Mutational analysis of a minibinder against an Escherichia coli glycosyltransferase

The site posed a mixed chemical problem: a strand offering backbone hydrogen bonds lay beside a polar loop and a largely hydrophobic helix face bearing an arginine. The target was a family 4 glycosyltransferase from Escherichia coli, possibly a single domain of it, and the binder had 76 residues. All structures and effects were computed, and none was measured.

Target sequence: VASLMVMPSTCESFGMAAVEAAACGVPVMVSNTGGLPCVIHHERTGILLPPDNRPAWLEALHAYLSAPAGFAKMAAMARRDVMSRFSMEVT

Starting binder: PPMSIYPLIRFKDGEKKLVEEIVNVLLKNVADINKGDRKALQKVIDESKKIIKNSSIIIDFFTDDGVVYLDPKDLN

Here is the predicted structure of the unmutated complex.
Amino acid sequence: VASLMVMPSTCESFGMAAVEAAACGVPVMVSNTGGLPCVIHHERTGILLPPDNRPAWLEALHAYLSAPAGFAKMAAMARRDVMSRFSMEVT
Amino acid sequence: PPMSIYPLIRFKDGEKKLVEEIVNVLLKNVADINKGDRKALQKVIDESKKIIKNSSIIIDFFTDDGVVYLDPKDLN
């Protein structure tokens, strides 16, 4: 069983949902807008994508579904990163 | 008012094509949802129900009004 969080919204926010997904080790694809680039580092802890470019999102999704192990590694790294940076600062 | 929707999708290897369909529906409607179009938001939920009906895919749609939980066992 695999999990994926997809956050294509263009609304400006800190991205608390992205922090929570990362803390659970769930792979994330998020819009490159607002505070999300502060939470997710492209191709290291998740995938940042242009919010209004549907082909780019579908291509990234296809890459994930074709090779999920690399995304699992990014999710594990994202978990360590957000646990260090955000959970201590939020609490 | 602007709205957002964030699906958490849980699936098995044999369901990858269905996951692509769900994400494509979301992407087709996200611009209208961002503008506050509640019909577009409902369309994403309704189409996703149709897509997962005979699968084992579970979706948690996080919305501004709360979480919409979709489980095929509840849809029959």

The starting binder paired its first strand with target residues Ala2 to Val6 and laid its first helix against the target's helix and loop. Each candidate carried mutations in the binder and was compared with the parent sequence, the best design at that point.

Candidate 1. Asn24→Asp/Asn34→Gln strengthened predicted binding. On the binder's helix, Asp24 turned a hydrogen bond with target Arg54 into a salt bridge, while the longer Gln34 kept the bond to target Thr10 and also reached Ser9 and the backbone of Thr10 and Cys11. Binder Glu20 gained a hydrogen bond to target His62. Either mutation could explain the gain, and both were carried forward.

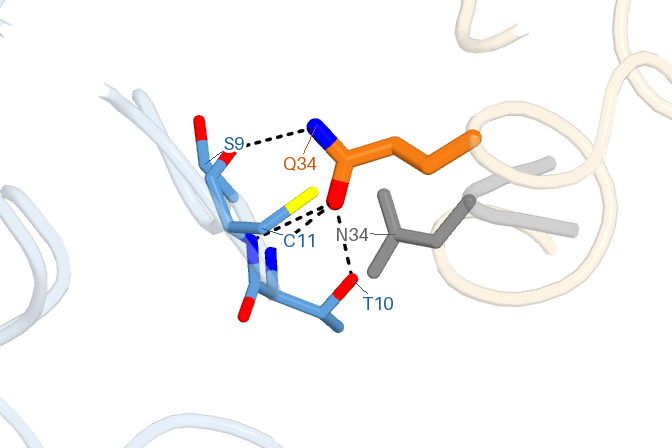
Asn34→Gln beside target Ser9, Thr10 and Cys11, with the old side chain gray, the new one orange and target residues blue. Only one of the repeated predictions is pictured each time, with dashes for its possible hydrogen bonds; the description keeps to bonds found in a majority of the models.

Candidate 2. Under Leu8→Lys, predicted binding was essentially unaffected. This strand position touched target Met5 and Val26 with either residue, presumably because lysine's aliphatic stem could stand in for leucine. The parent sequence was retained.

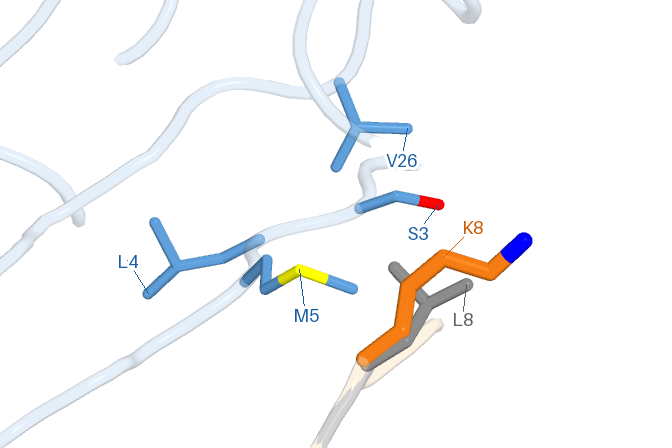
Leu8→Lys with target Met5 and Val26.

Candidate 3. With Leu27→Phe, the binder's modelled hold became looser, and the mutation was dropped. From the helix, leucine had nestled among target Pro8, Arg54, Trp57 and Leu58. Phenylalanine gave up Pro8 and Leu58 for the polar Asp52 and Asn53, suggesting that the ring fitted this hydrophobic recess poorly.

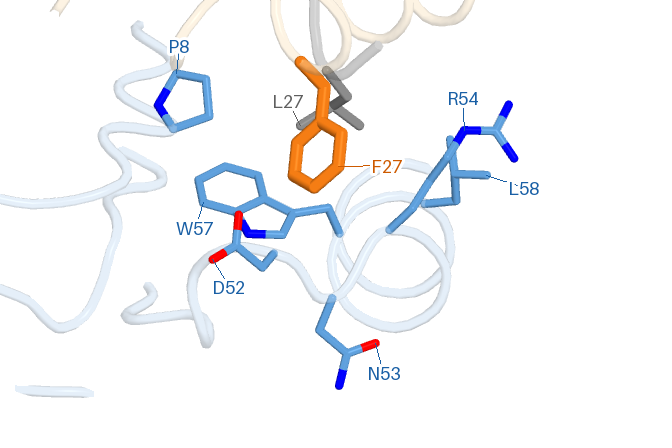
Leu27→Phe among target Pro8, Asp52, Asn53, Arg54, Trp57 and Leu58.

Candidate 4. Leu8→Phe/Phe11→Leu was a predicted loss for binding and was not kept. In the strand, Phe8 added a contact with target Ala21. Leu11 still paired with target Ala2 but fell short of Ser3, Tyr64 and Leu65, which the ring had reached. The effects of extra bulk at one position and less at the other could not be separated.

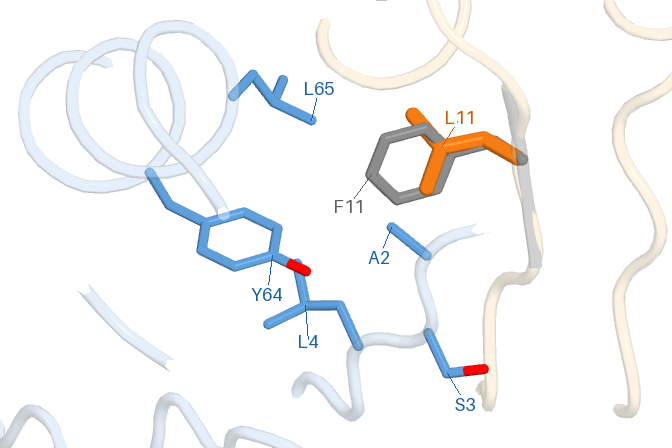
Phe11→Leu with target Ala2, Ser3, Tyr64 and Leu65.

Candidate 5. The Pro7→Ala variant's predicted affinity rose above that of the parent sequence, which it replaced. Alanine kept the backbone hydrogen bond to target Val6 but lost proline's packing against it, and the backbone of binder Ile5 gained a bond to target Ser9. Proline lacks an amide hydrogen and restricts the backbone, so its removal may have let the strand pair more comfortably.

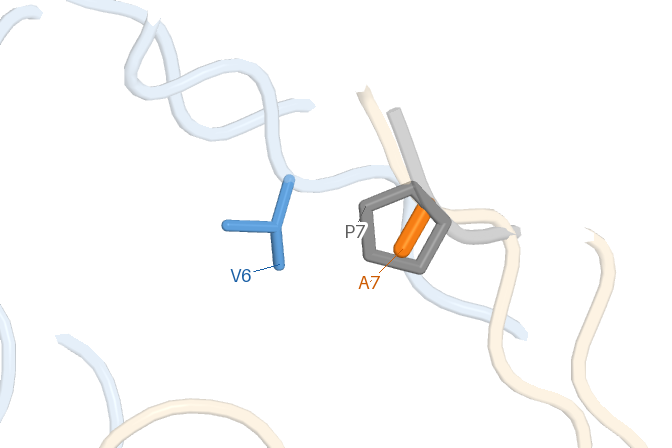
Pro7→Ala beside target Val6.

Candidate 6. Glu20→Phe left predicted binding about as it was and was not adopted. This helix position kept its contacts with target Leu61 and Leu65 but exchanged the hydrogen bond to His62 for packing against Leu58. The polar loss and hydrophobic gain may have cancelled.

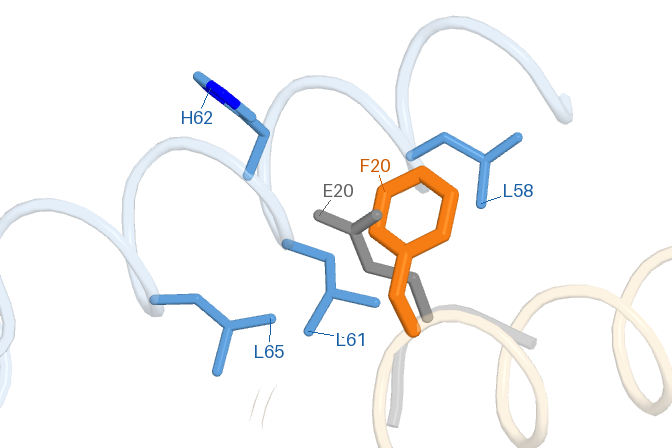
Glu20→Phe facing target Leu58, Leu61, His62 and Leu65.

Candidate 7. Under Ile5→Gln, computed binding was little changed, so isoleucine stayed. The backbone bond from this strand position to target Ser9 disappeared, and glutamine only grazed Met7, Pro8 and Ser9. Small gains at target Cys11, through binder Pro2 and Gln34, may have compensated.

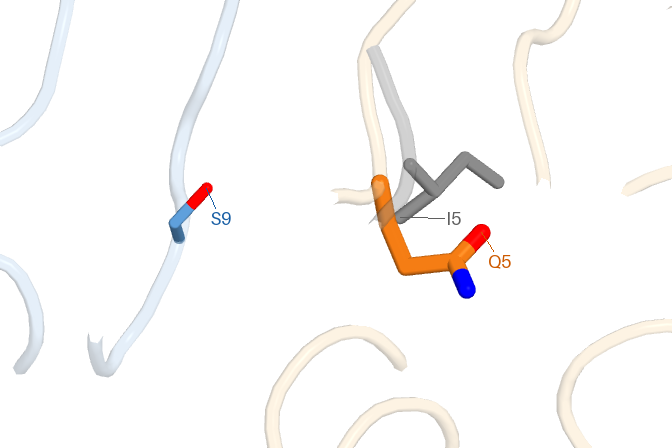
Ile5→Gln near target Ser9.

Candidate 8. With Gln34→His, the predicted hold was neither tighter nor looser, and glutamine remained. Histidine still hydrogen-bonded to target Thr10 and now rested against Cys11, but lost the Ser9 contact and the bond to the Thr10 backbone. The loop appeared to accept more than one polar partner.

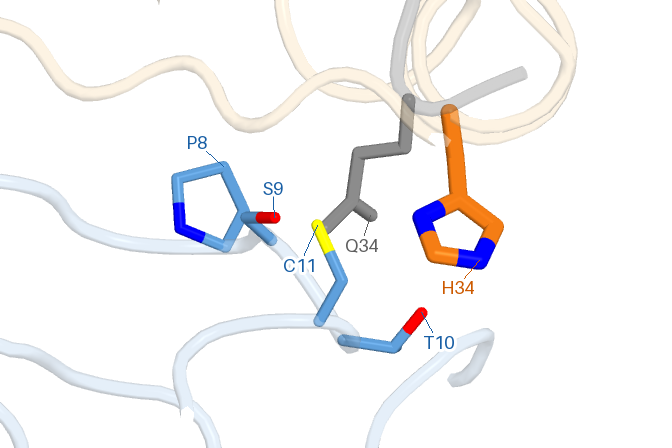
Gln34→His at target Ser9, Thr10 and Cys11.

Candidate 9. Arg10→Gln was binding-neutral in the prediction and was set aside. Both side chains at this strand position merely brushed target Val1, Ala2 and Ser3, so the positive charge probably contributed little.

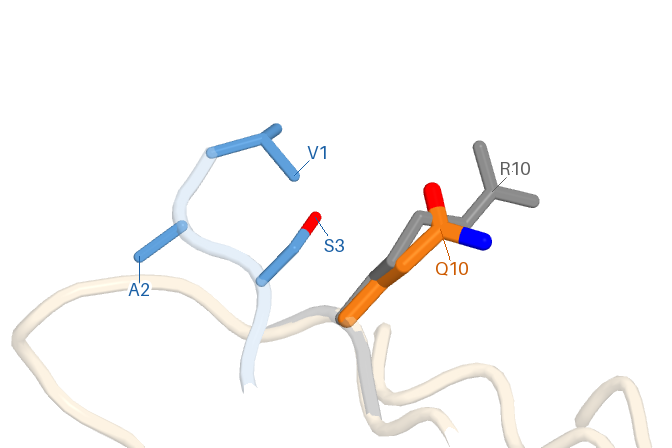
Arg10→Gln alongside target Val1, Ala2 and Ser3.

Candidate 10. The Ser4→Asn/Leu75→Phe variant's expected affinity stayed level with that of the parent sequence, and neither mutation was kept. Ser4 had skimmed target Ser9, whereas Asn4 lay against Cys11. Position 75, also in a binder loop, made no lasting target contact with either side chain.

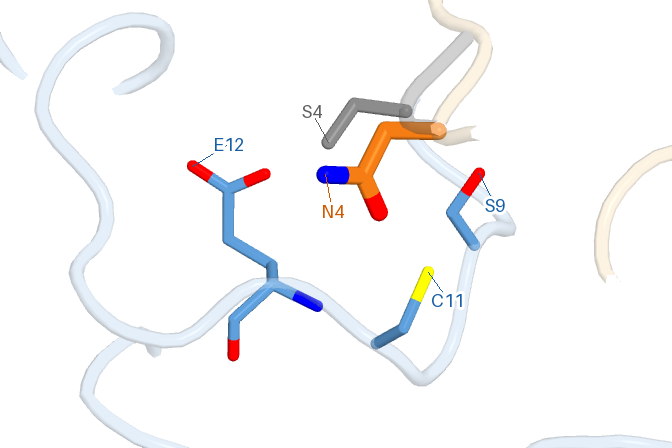
Ser4→Asn near target Ser9, Cys11 and Glu12.

Candidate 11. Gln34→Asp left modelled binding much the same and was not adopted. Aspartate hydrogen-bonded to target Ser9 and Thr10, including the Thr10 backbone, while binder Leu27 lost touch with target Pro8. The loop's hydroxyl and amide groups apparently accommodated a carboxylate without net benefit.

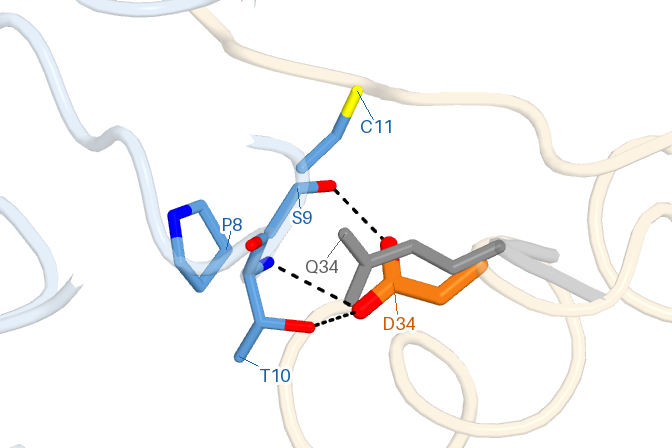
Gln34→Asp with target Pro8, Ser9 and Thr10.

Candidate 12. Under Ala7→Asp/Leu27→Val, predicted binding was largely unaffected, and the parent sequence stood. Asp7 preserved the bond to target Val6, as expected of a backbone interaction. The shorter Val27 no longer reached target Leu58 but stayed against Pro8, Arg54 and Trp57, suggesting that the recess tolerated a smaller aliphatic residue.

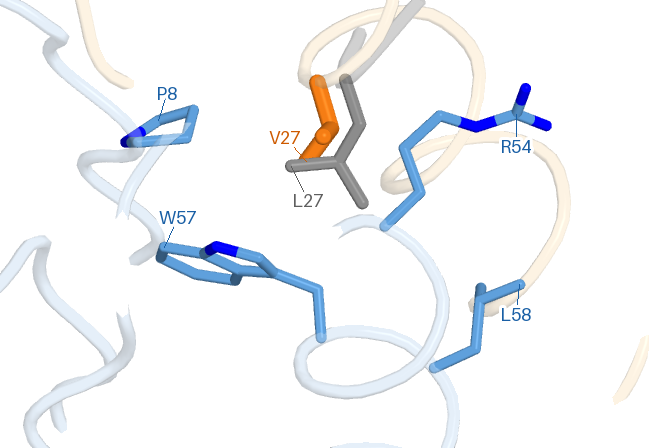
Leu27→Val among target Pro8, Arg54, Trp57 and Leu58.

Candidate 13. With Phe11→Glu, the computed hold was about the same, and the mutation was not kept. Glutamate retained the backbone bond to target Ala2 but lost the ring's packing against Ala2, Tyr64 and Leu65. The contacts did not explain this tolerance, which argued against blaming candidate 4 on the missing ring alone.

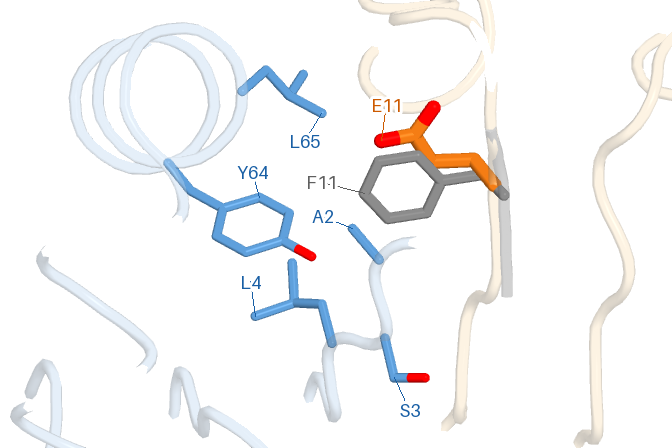
Phe11→Glu with target Ala2, Tyr64 and Leu65.

Candidate 14. Ser4→Thr was predicted to be binding-neutral, so serine remained. Serine had lightly touched target Ser9, and threonine did the same with Ser9 and Glu12. Its extra methyl group seemed to find little to pack against.

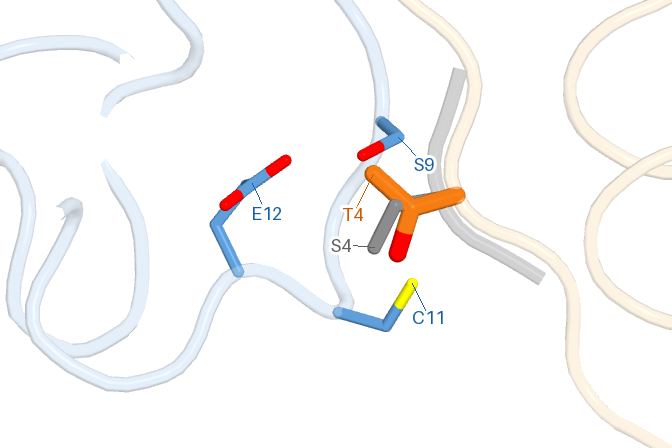
Ser4→Thr near target Ser9 and Glu12.

Candidate 15. The Leu8→Val/Phe11→Tyr variant's predicted affinity exceeded that of the parent sequence, and both mutations were carried forward. Val8 kept the contact with target Met5, and its β-branched side chain is generally well suited to strands. Tyr11 retained target Ala2 and Leu65, added Ser3, and replaced packing on Tyr64 with a hydrogen bond. Neither mutation was tested alone.

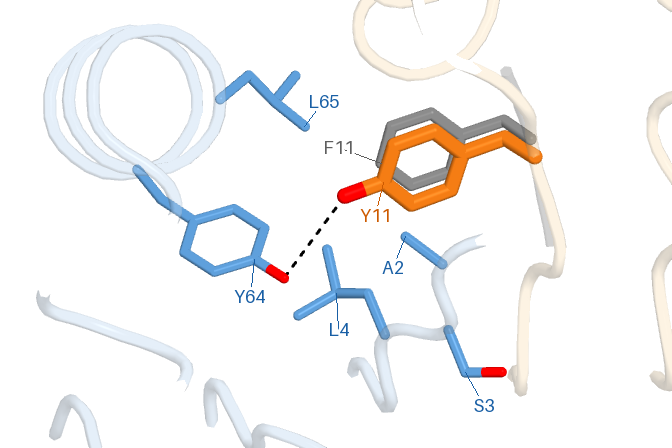
Phe11→Tyr with target Ala2, Ser3, Tyr64 and Leu65.

Candidate 16. Ser4→Asn/Glu20→Phe weakened predicted binding and was rejected. Asn4 grazed target Ser9, Thr10 and Cys11 rather than Met7 and Glu12, and Phe20 again traded His62 for Leu58. Each mutation had appeared in a neutral candidate earlier, so the loss may have reflected their combination or the changed parent sequence.

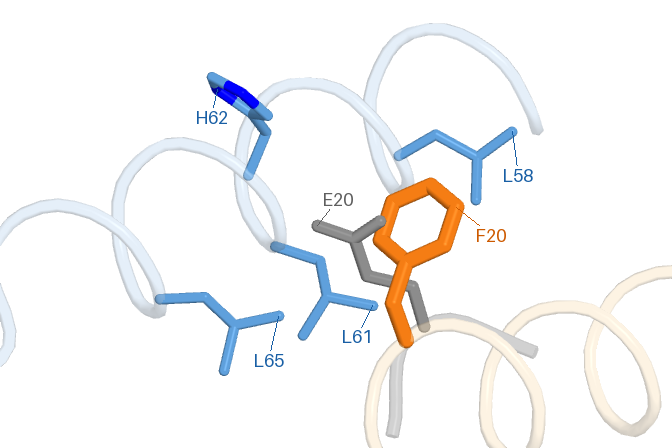
Glu20→Phe facing target Leu58, Leu61, His62 and Leu65.

Candidate 17. Under Ser4→Asn/Val8→Leu, predicted binding was worse, and the parent sequence was retained. Asn4 gained packing against target Cys11 and Phe14 and a hydrogen bond to Ser13, while binder Pro2 lost Cys11. Leu8 touched target Met5 as valine had. The contacts gave no clear reason for the loss, and either mutation could have caused it.

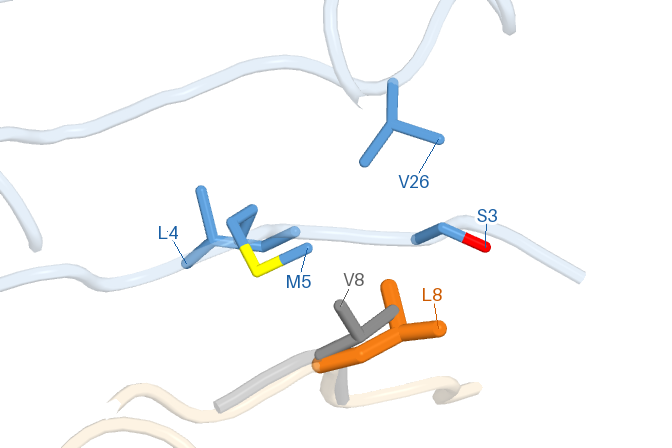
Val8→Leu beside target Met5.

Candidate 15 was the best design overall, carrying Pro7→Ala/Leu8→Val/Phe11→Tyr/Asn24→Asp/Asn34→Gln. It was predicted to bind far better than the starting design, and its interface was modelled with confidence.

Final binder: PPMSIYAVIRYKDGEKKLVEEIVDVLLKNVADIQKGDRKALQKVIDESKKIIKNSSIIIDFFTDDGVVYLDPKDLN

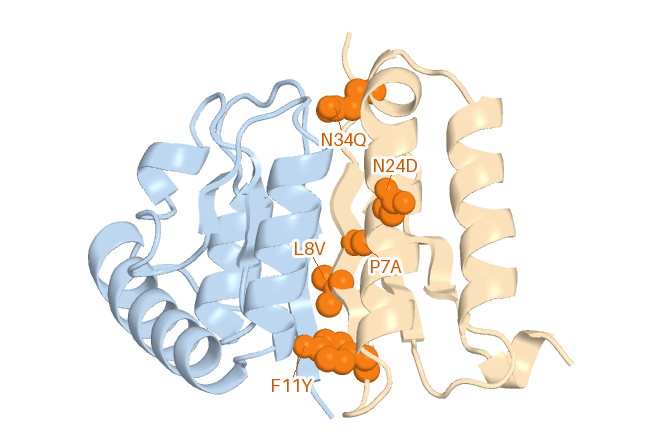
The final complex, with the target pale blue, the binder pale orange and side chains that differ from the start as orange spheres.

The predictions favored a binder strand that paired through positions 7, 9 and 11 with target Val6, Leu4 and Ala2, with alanine preferred to proline at 7. Binder Tyr6 and Val8 covered target Met5, and Tyr11 hydrogen-bonded to target Tyr64, although the valine and tyrosine at 8 and 11 were introduced only as a pair. On the binder's helix, the favored arrangement placed aliphatic residues at 23, 26, 27 and 30 against the patch around target Pro8, Trp57, Leu58 and Leu61. It also had an acid at 24 opposite target Arg54 and a hydrogen-bonding side chain at 34 for target Thr10, while Glu20 met target His62.

The predictions disfavored phenylalanine at binder position 27 and the combination of Phe8 with Leu11, as well as Asn4 alongside Phe20 or Leu8 in the final background. Substitutions at the peripheral binder positions 4, 5, 10 and 75 brought no predicted gain.